Client: What is the target, and where does the binder sit?

Consultant: It is an acyl carrier protein from Rothia. The binder, a nanobody, covers parts of several helices and their adjoining loops. Every structure and outcome here is computed, not measured.

Client: The target sequence is: MTETPVNTASLEEFVTQQVIDMGVPASTVKLDAKIDSMGLDSLDVVELTQAVKKQLMIPVKPKDFENAATLQDAVDVIREKAQEK

The starting nanobody is: EVQLVESGGGVVQPGGSLRLSCAASGFTVSGNILYWYRQAAGIERELIASIIDEDSTRYVDSVKGRFTISRDNSENTMYLQMNSLRAEDTGLYYCAKLQFLDPDEYSPGNGKYRVWGQGTLVTVSS

In silico complex, binder last:
Amino acid sequence: MTETPVNTASLEEFVTQQVIDMGVPASTVKLDAKIDSMGLDSLDVVELTQAVKKQLMIPVKPKDFENAATLQDAVDVIREKAQEK
Amino acid sequence: EVQLVESGGGVVQPGGSLRLSCAASGFTVSGNILYWYRQAAGIERELIASIIDEDSTRYVDSVKGRFTISRDNSENTMYLQMNSLRAEDTGLYYCAKLQFLDPDEYSPGNGKYRVWGQGTLVTVSS
């Protein structure tokens, strides 16, 4: 069964675009790619955290991503935080 | 073409309420990150509320507890319910949609973009 990805995956698109803005080549950014394989380090995670807080007002911290192996894992962390009261 | 049209602004006394509407075309409000901004005279636009998915809404402290963002997928419209209005809430209110570039335009330094409505004026005066 094929999902309809475009307009219903805006958080995924936000994170993808943020990673591209940080300098990762667009052709290598995939949700199932490991964060390490895209050359992202702890400073890049801090930058992602700040963008999420400022642009989405979601209170993530770098520690929230400590167990995220893939970019989709990072998106899932953000989505979970967005649902907290 | 993606478009947003705000409505519902007007003049109201302090303590009053208004409900703003943001009618969307060219995309569905469901599944898209949407925002409300406001702009007082002489000040930059301020992000005041966001809706990320059906249950995820966020607000700046100055409006938290007074303003509620929501959407009605059957009408393809986002709303901002503003209660307990104060003089400092006076300004132009804009809705916005997060918009990404075409794949050919992706490059470092291309930020996220917003598609904006034209704004609706809210005046809170005694």

What holds them together?

Consultant: With each chain numbered sequentially, not by an antibody scheme, binder Ile33 in CDR1 rests against target Ser10 and Leu56. In CDR2, Ser50, Ser56 and Arg58 hydrogen-bond to the target's backbone. In CDR3, Leu98 and Phe100 meet target Phe14. Each variant is compared with the working design, meaning the best so far.

Client: What does K112S do?

Consultant: Computed binding holds level, so the swap is not kept. Lysine and serine alike only graze target Gln55 from this CDR3 position. Elsewhere, binder Tyr35 gains a hydrogen bond to the Gln55 backbone and Arg58 meets target Pro59, without evident benefit.

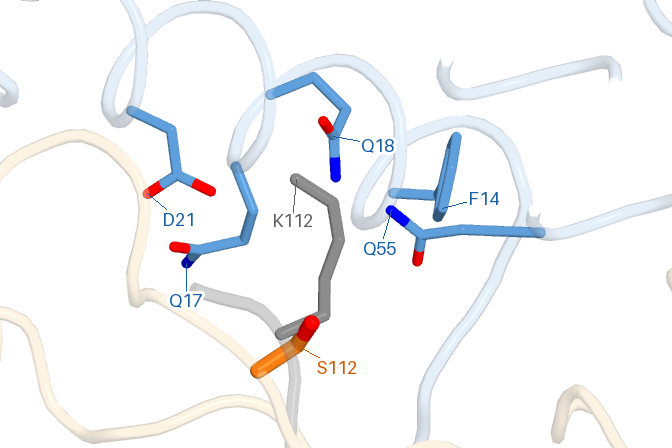
K112S, with the old side chain gray, the new one orange, and target residues including Asp21 and Gln55 blue. Each close-up shows one of several predicted models, with close polar atoms joined by dashes; the text goes by what most predictions agree on, which may be fewer bonds.

Client: And G31L/I33V/R114K?

Consultant: It underperforms in silico. Valine shortens the side chain lying against target Ser10 and Leu56, lysine replaces an arginine bonded to target Gln55, and leucine adds bulk near target Ala9. The variant cannot be placed reliably, so the cause stays open.

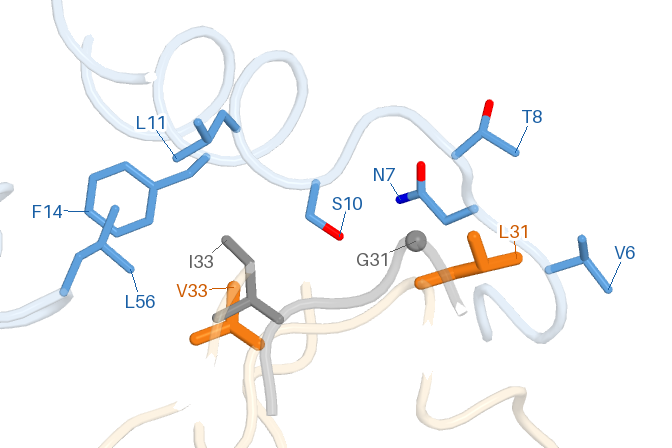
G31L and I33V near target Thr8, Ser10 and Leu56.

Client: How about S50N/S56T/G109H?

Consultant: Computed binding goes down, and no dependable complex emerges. The two serines bond to the backbone of target Leu56 and Ala82, and larger side chains may spoil that spacing. Histidine replacing a glycine near target Asp21 could also contribute.

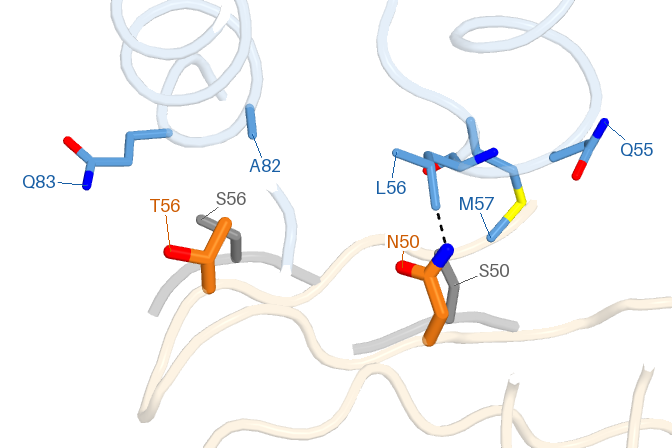
S50N and S56T near target Leu56 and Ala82.

Client: What of I33W/F100L?

Consultant: This design underperforms in silico, with its position uncertain. Tryptophan may crowd target Ser10 and Leu56, while leucine removes the aromatic ring lying along target Glu13, Phe14 and Gln17. Either could be responsible.

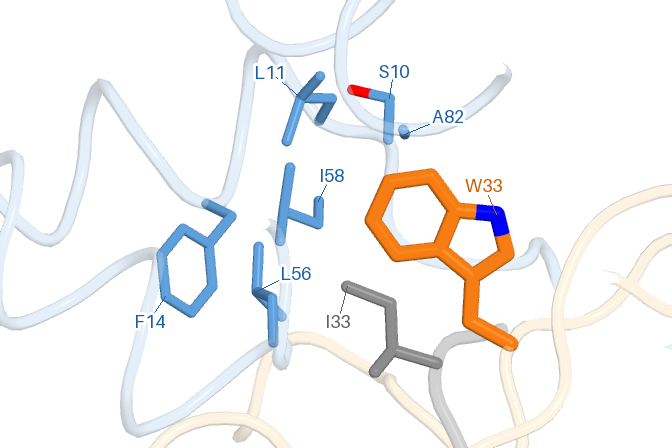
I33W beside target Ser10, Phe14 and Leu56.

Client: And G31N/S56Y?

Consultant: Computed binding is about unchanged, so the start remains the working design. The binder shifts, with Asn31 reaching target Asn7 and Ser10. Tyr56 trades serine's bond to the target Ala82 backbone for one to Gln83, and lies against Arg79 and Ala82. Wider contact need not mean a better design.

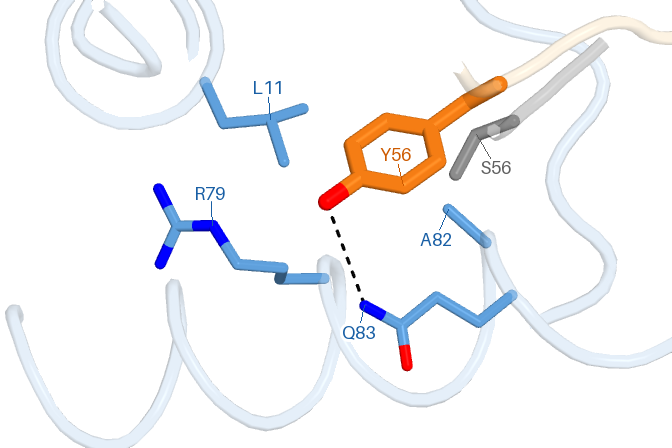
S56Y with target Arg79, Ala82 and Gln83.

Client: What happens with D53S/P108S/G109E?

Consultant: Computed binding drops. The swaps remove a negative charge near target Arg79, remove the proline touching target Gly23, and add a negative charge near target Asp21. Poorer charge matching is plausible, but there is no trustworthy structure to confirm it.

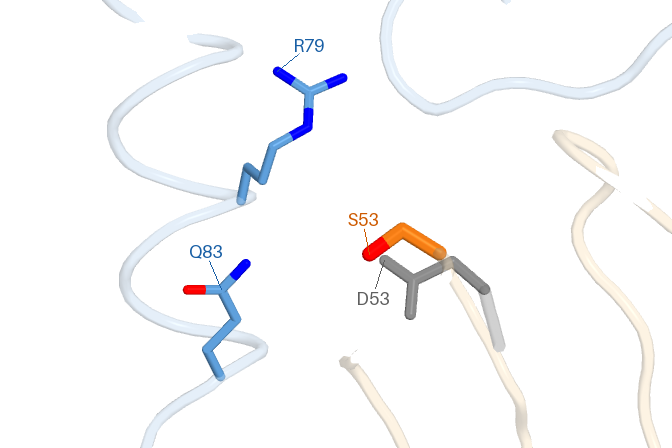
D53S near target Arg79 and Gln83.

Client: And G31N/I52L/Y59Q?

Consultant: It underperforms in silico and settles into no clear arrangement. Asn31 is tolerated alongside Tyr56, so suspicion leans toward the others. Leucine branches differently from Ile52, which meets target Ile58, while Tyr59 only brushes target Met57.

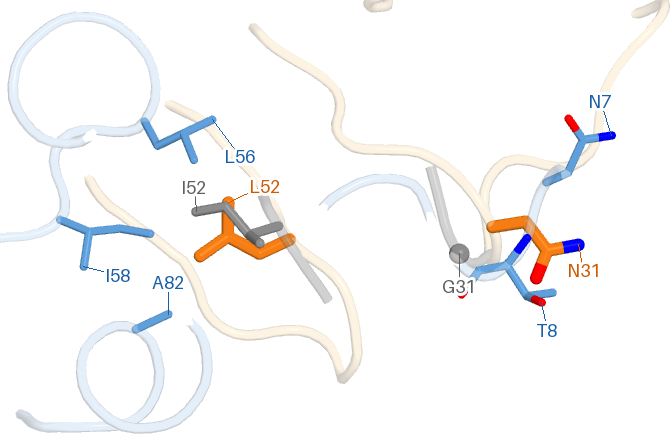
I52L and G31N laid onto the earlier design's pose, near target Ile58 and Asn7.

Client: How does I33W/R58L/P108Y fare?

Consultant: Computed binding falls steeply, leaving no reliable placement. Leucine cannot reproduce the hydrogen bonds from binder Arg58 to the backbone of target Lys81, Ala82 and Glu84, and tryptophan may again crowd target Leu56. Their shares cannot be separated from that of Tyr108.

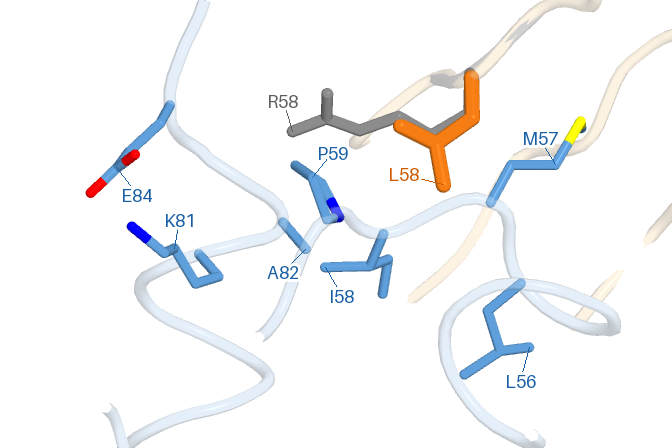
R58L laid onto the earlier design's pose, near target Lys81, Ala82 and Glu84.

Client: What about S56G alone?

Consultant: It outperforms the start in silico and becomes the working design. Glycine gives up the bond to target Ala82, but binder Asp55 now touches target Gln83, and Tyr35 and Arg58 bond to the backbone of target Gln55 and Met57. A more flexible CDR2 may let its neighbours settle.

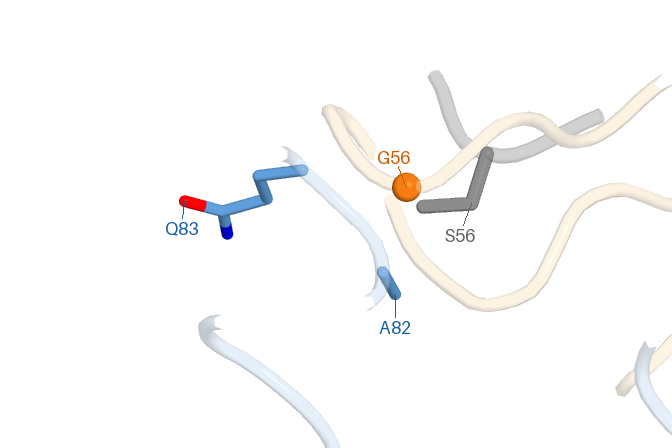
S56G beside target Ala82 and Gln83.

Client: From there, E54D/G56S/Q99E?

Consultant: Computed binding goes up, and all three swaps carry forward. Where Glu54 has no stable partner, the shorter Asp54 forms a salt bridge with target Arg79 and a hydrogen bond to Gln83. Restored Ser56 rests on target Ala82, and Glu99 touches target Asn7 but loses glutamine's hydrogen bonds. Binder Asp53 gains target Ser10 and Leu11, though close to the like-charged Glu12, while Ile52 leaves target Leu11 and Ile58. The salt bridge is an appealing explanation, but it is not isolated.

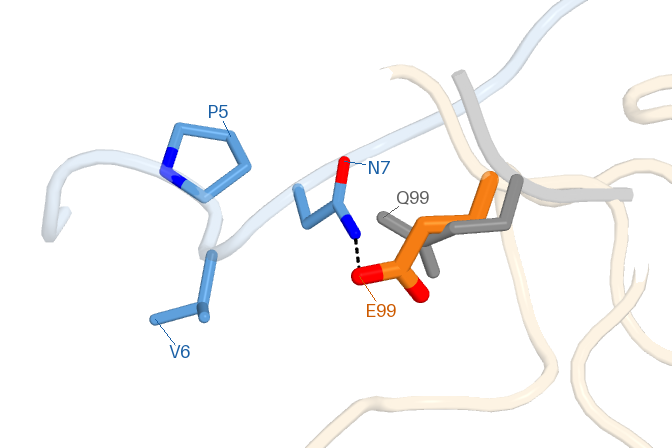
Q99E with target Pro5, Val6 and Asn7.

Client: And D54E/Y59M/G109A?

Consultant: That design underperforms badly in silico, with no credible complex. Lengthening Asp54 may misplace the carboxylate facing target Arg79. Earlier designs manage with glutamate there, however, so the swaps near target Met57 and Asp21 may matter too.

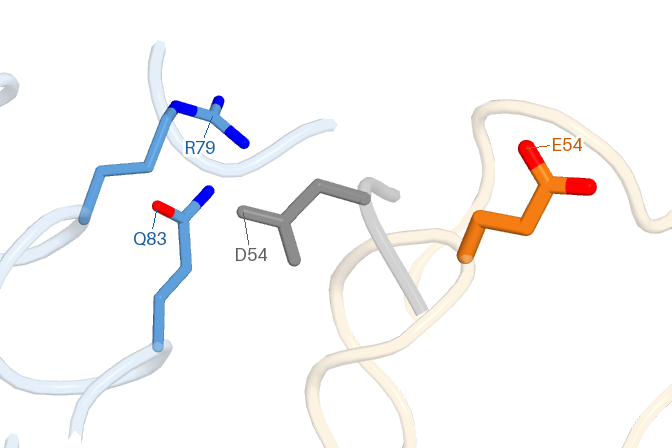
D54E laid onto the earlier design's pose, near target Arg79 and Gln83.

Client: What does P108Y/K112S give?

Consultant: Computed binding rises, making this the working design. The contacts do not explain why. Lys112 by now lies along target Phe14 and Gln17, bonds to Gln18 and pairs with Asp21, all of which serine loses. Tyr108 finds no lasting partner, where proline skims target Ile20, Asp21 and Gly23.

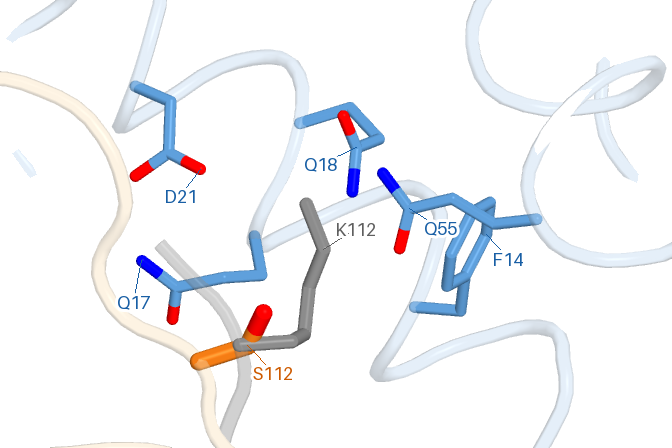
K112S near target Phe14, Gln17, Gln18 and Asp21.

Client: And S50F?

Consultant: Computed binding goes down sharply. Phenylalanine reaches target Met57 and Ile58 but forfeits serine's hydrogen bond to the Leu56 backbone. Binder Ile33, Ile52 and Ser56 also lose their respective contacts with target Phe14, Leu56 and Ala82, suggesting that the ring wedges the surfaces apart.

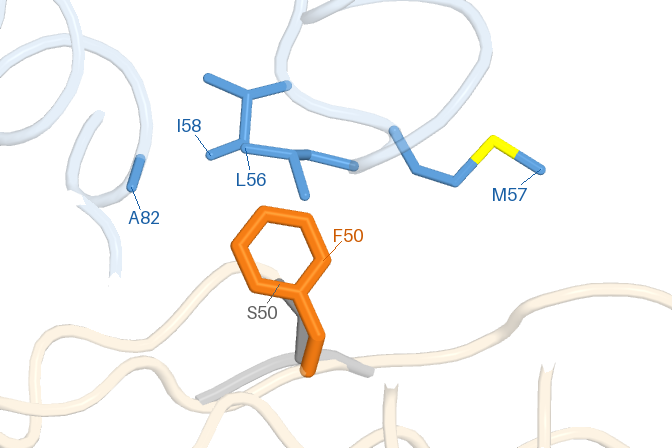
S50F, with the old binder laid onto the new pose, near target Leu56, Met57 and Ile58.

Client: How about Y106R?

Consultant: It ties with the working design in silico, and tyrosine stays. Both residues hydrogen-bond to target Gln17, so that bond may matter more than the aromatic ring.

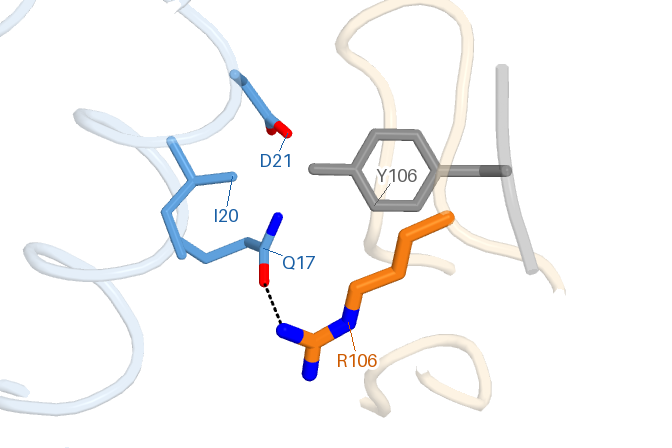
Y106R with target Gln17, Ile20 and Asp21.

Client: And R58F/L98I/L101G?

Consultant: Computed binding declines. Phe58 still lies against target Met57, Ile58 and Ala82 but cannot donate arginine's hydrogen bonds to the backbone, a likely cost. Position 98 also moves from target Ala9 to Phe14, and position 101 has little contact either way, so the blame is not settled.

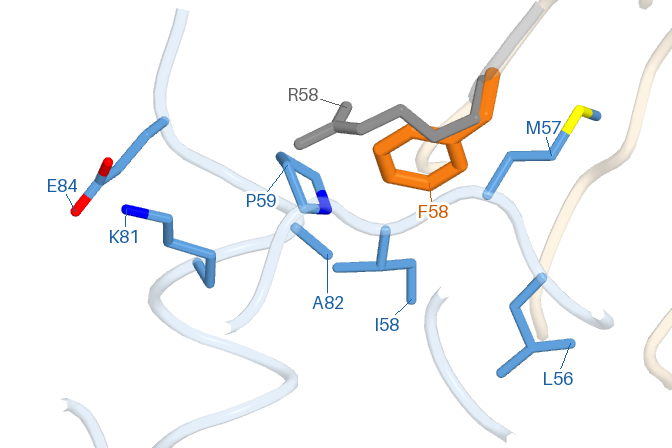
R58F among target Met57, Ile58, Lys81, Ala82 and Glu84.

Client: What of Y106L/R114I?

Consultant: It underperforms in silico. Leu106 loses the bond to target Gln17 and merely skims Ala26 and Ser27, while Ile114 loses arginine's faint touch on target Gln55. Binder Ile52 and Leu98 also part from target Leu56 and Ala9. This fits a preference for hydrogen bonding at 106 without proving it.

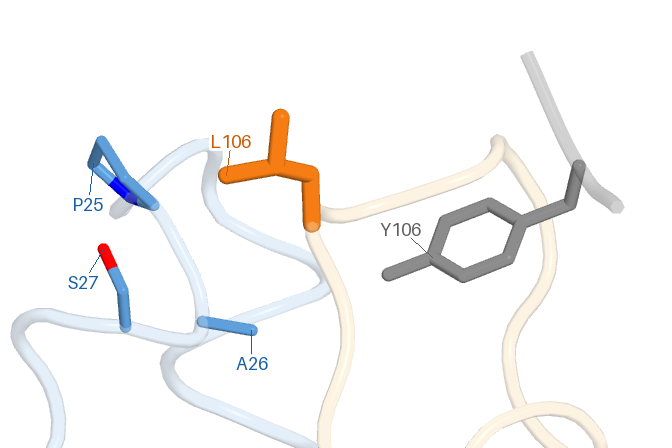
Y106L, with the old binder laid onto the new pose, near target Pro25, Ala26 and Ser27.

Client: And G26M/I33W/G111Q?

Consultant: Computed binding plunges, and the binder's placement becomes uncertain. Ile33 nestles among target Ala9, Ser10, Phe14 and Leu56, probably too tightly for tryptophan. The two glycines bond through their backbones to target Asn7 and Asp21, which added side chains could disturb.

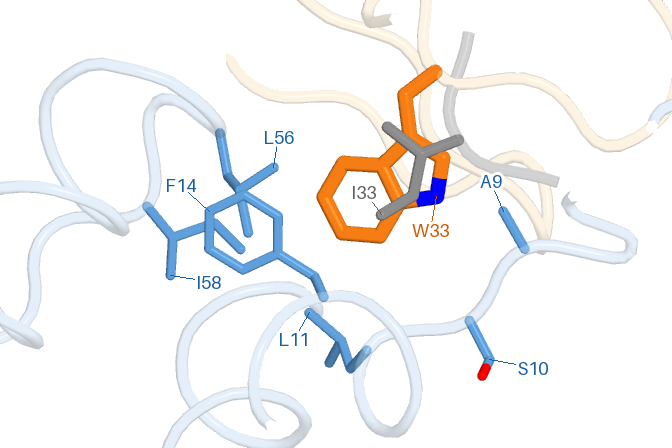
I33W among target Ala9, Ser10, Phe14 and Leu56.

Client: Which design is best overall?

Consultant: The one carrying E54D/Q99E/P108Y/K112S, which far outperforms the start in silico. Its sequence is: EVQLVESGGGVVQPGGSLRLSCAASGFTVSGNILYWYRQAAGIERELIASIIDDDSTRYVDSVKGRFTISRDNSENTMYLQMNSLRAEDTGLYYCAKLEFLDPDEYSYGNGSYRVWGQGTLVTVSS

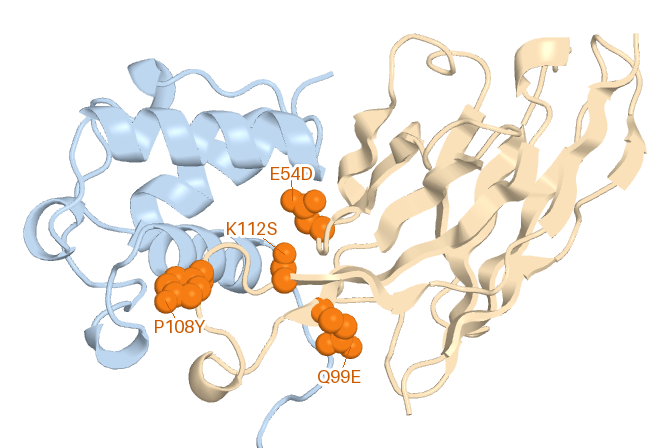
The final complex, target pale blue and binder pale orange, with side chains that differ from the start as orange spheres.

Client: So what does this target want from a binder?

Consultant: The predictions favor hydrophobic contact around target Phe14 and Leu56, supplied by a medium-sized Ile33 and an aromatic Phe100. They favor hydrogen bonds to exposed target backbone, from a small Ser50 to Leu56 and a long Arg58 to Lys81, Ala82 and Glu84. They also lean toward a short acid at binder position 54, facing target Arg79, and a hydrogen-bonding side chain at 106, facing target Gln17. Binder position 56 is permissive, and Tyr108 and Ser112 are supported only as a pair.

The clearest thing to avoid is a bulky ring at 50. Tryptophan at 33 and nonpolar replacements at 58 or 106 also look unfavorable, though that evidence comes only from combined swaps.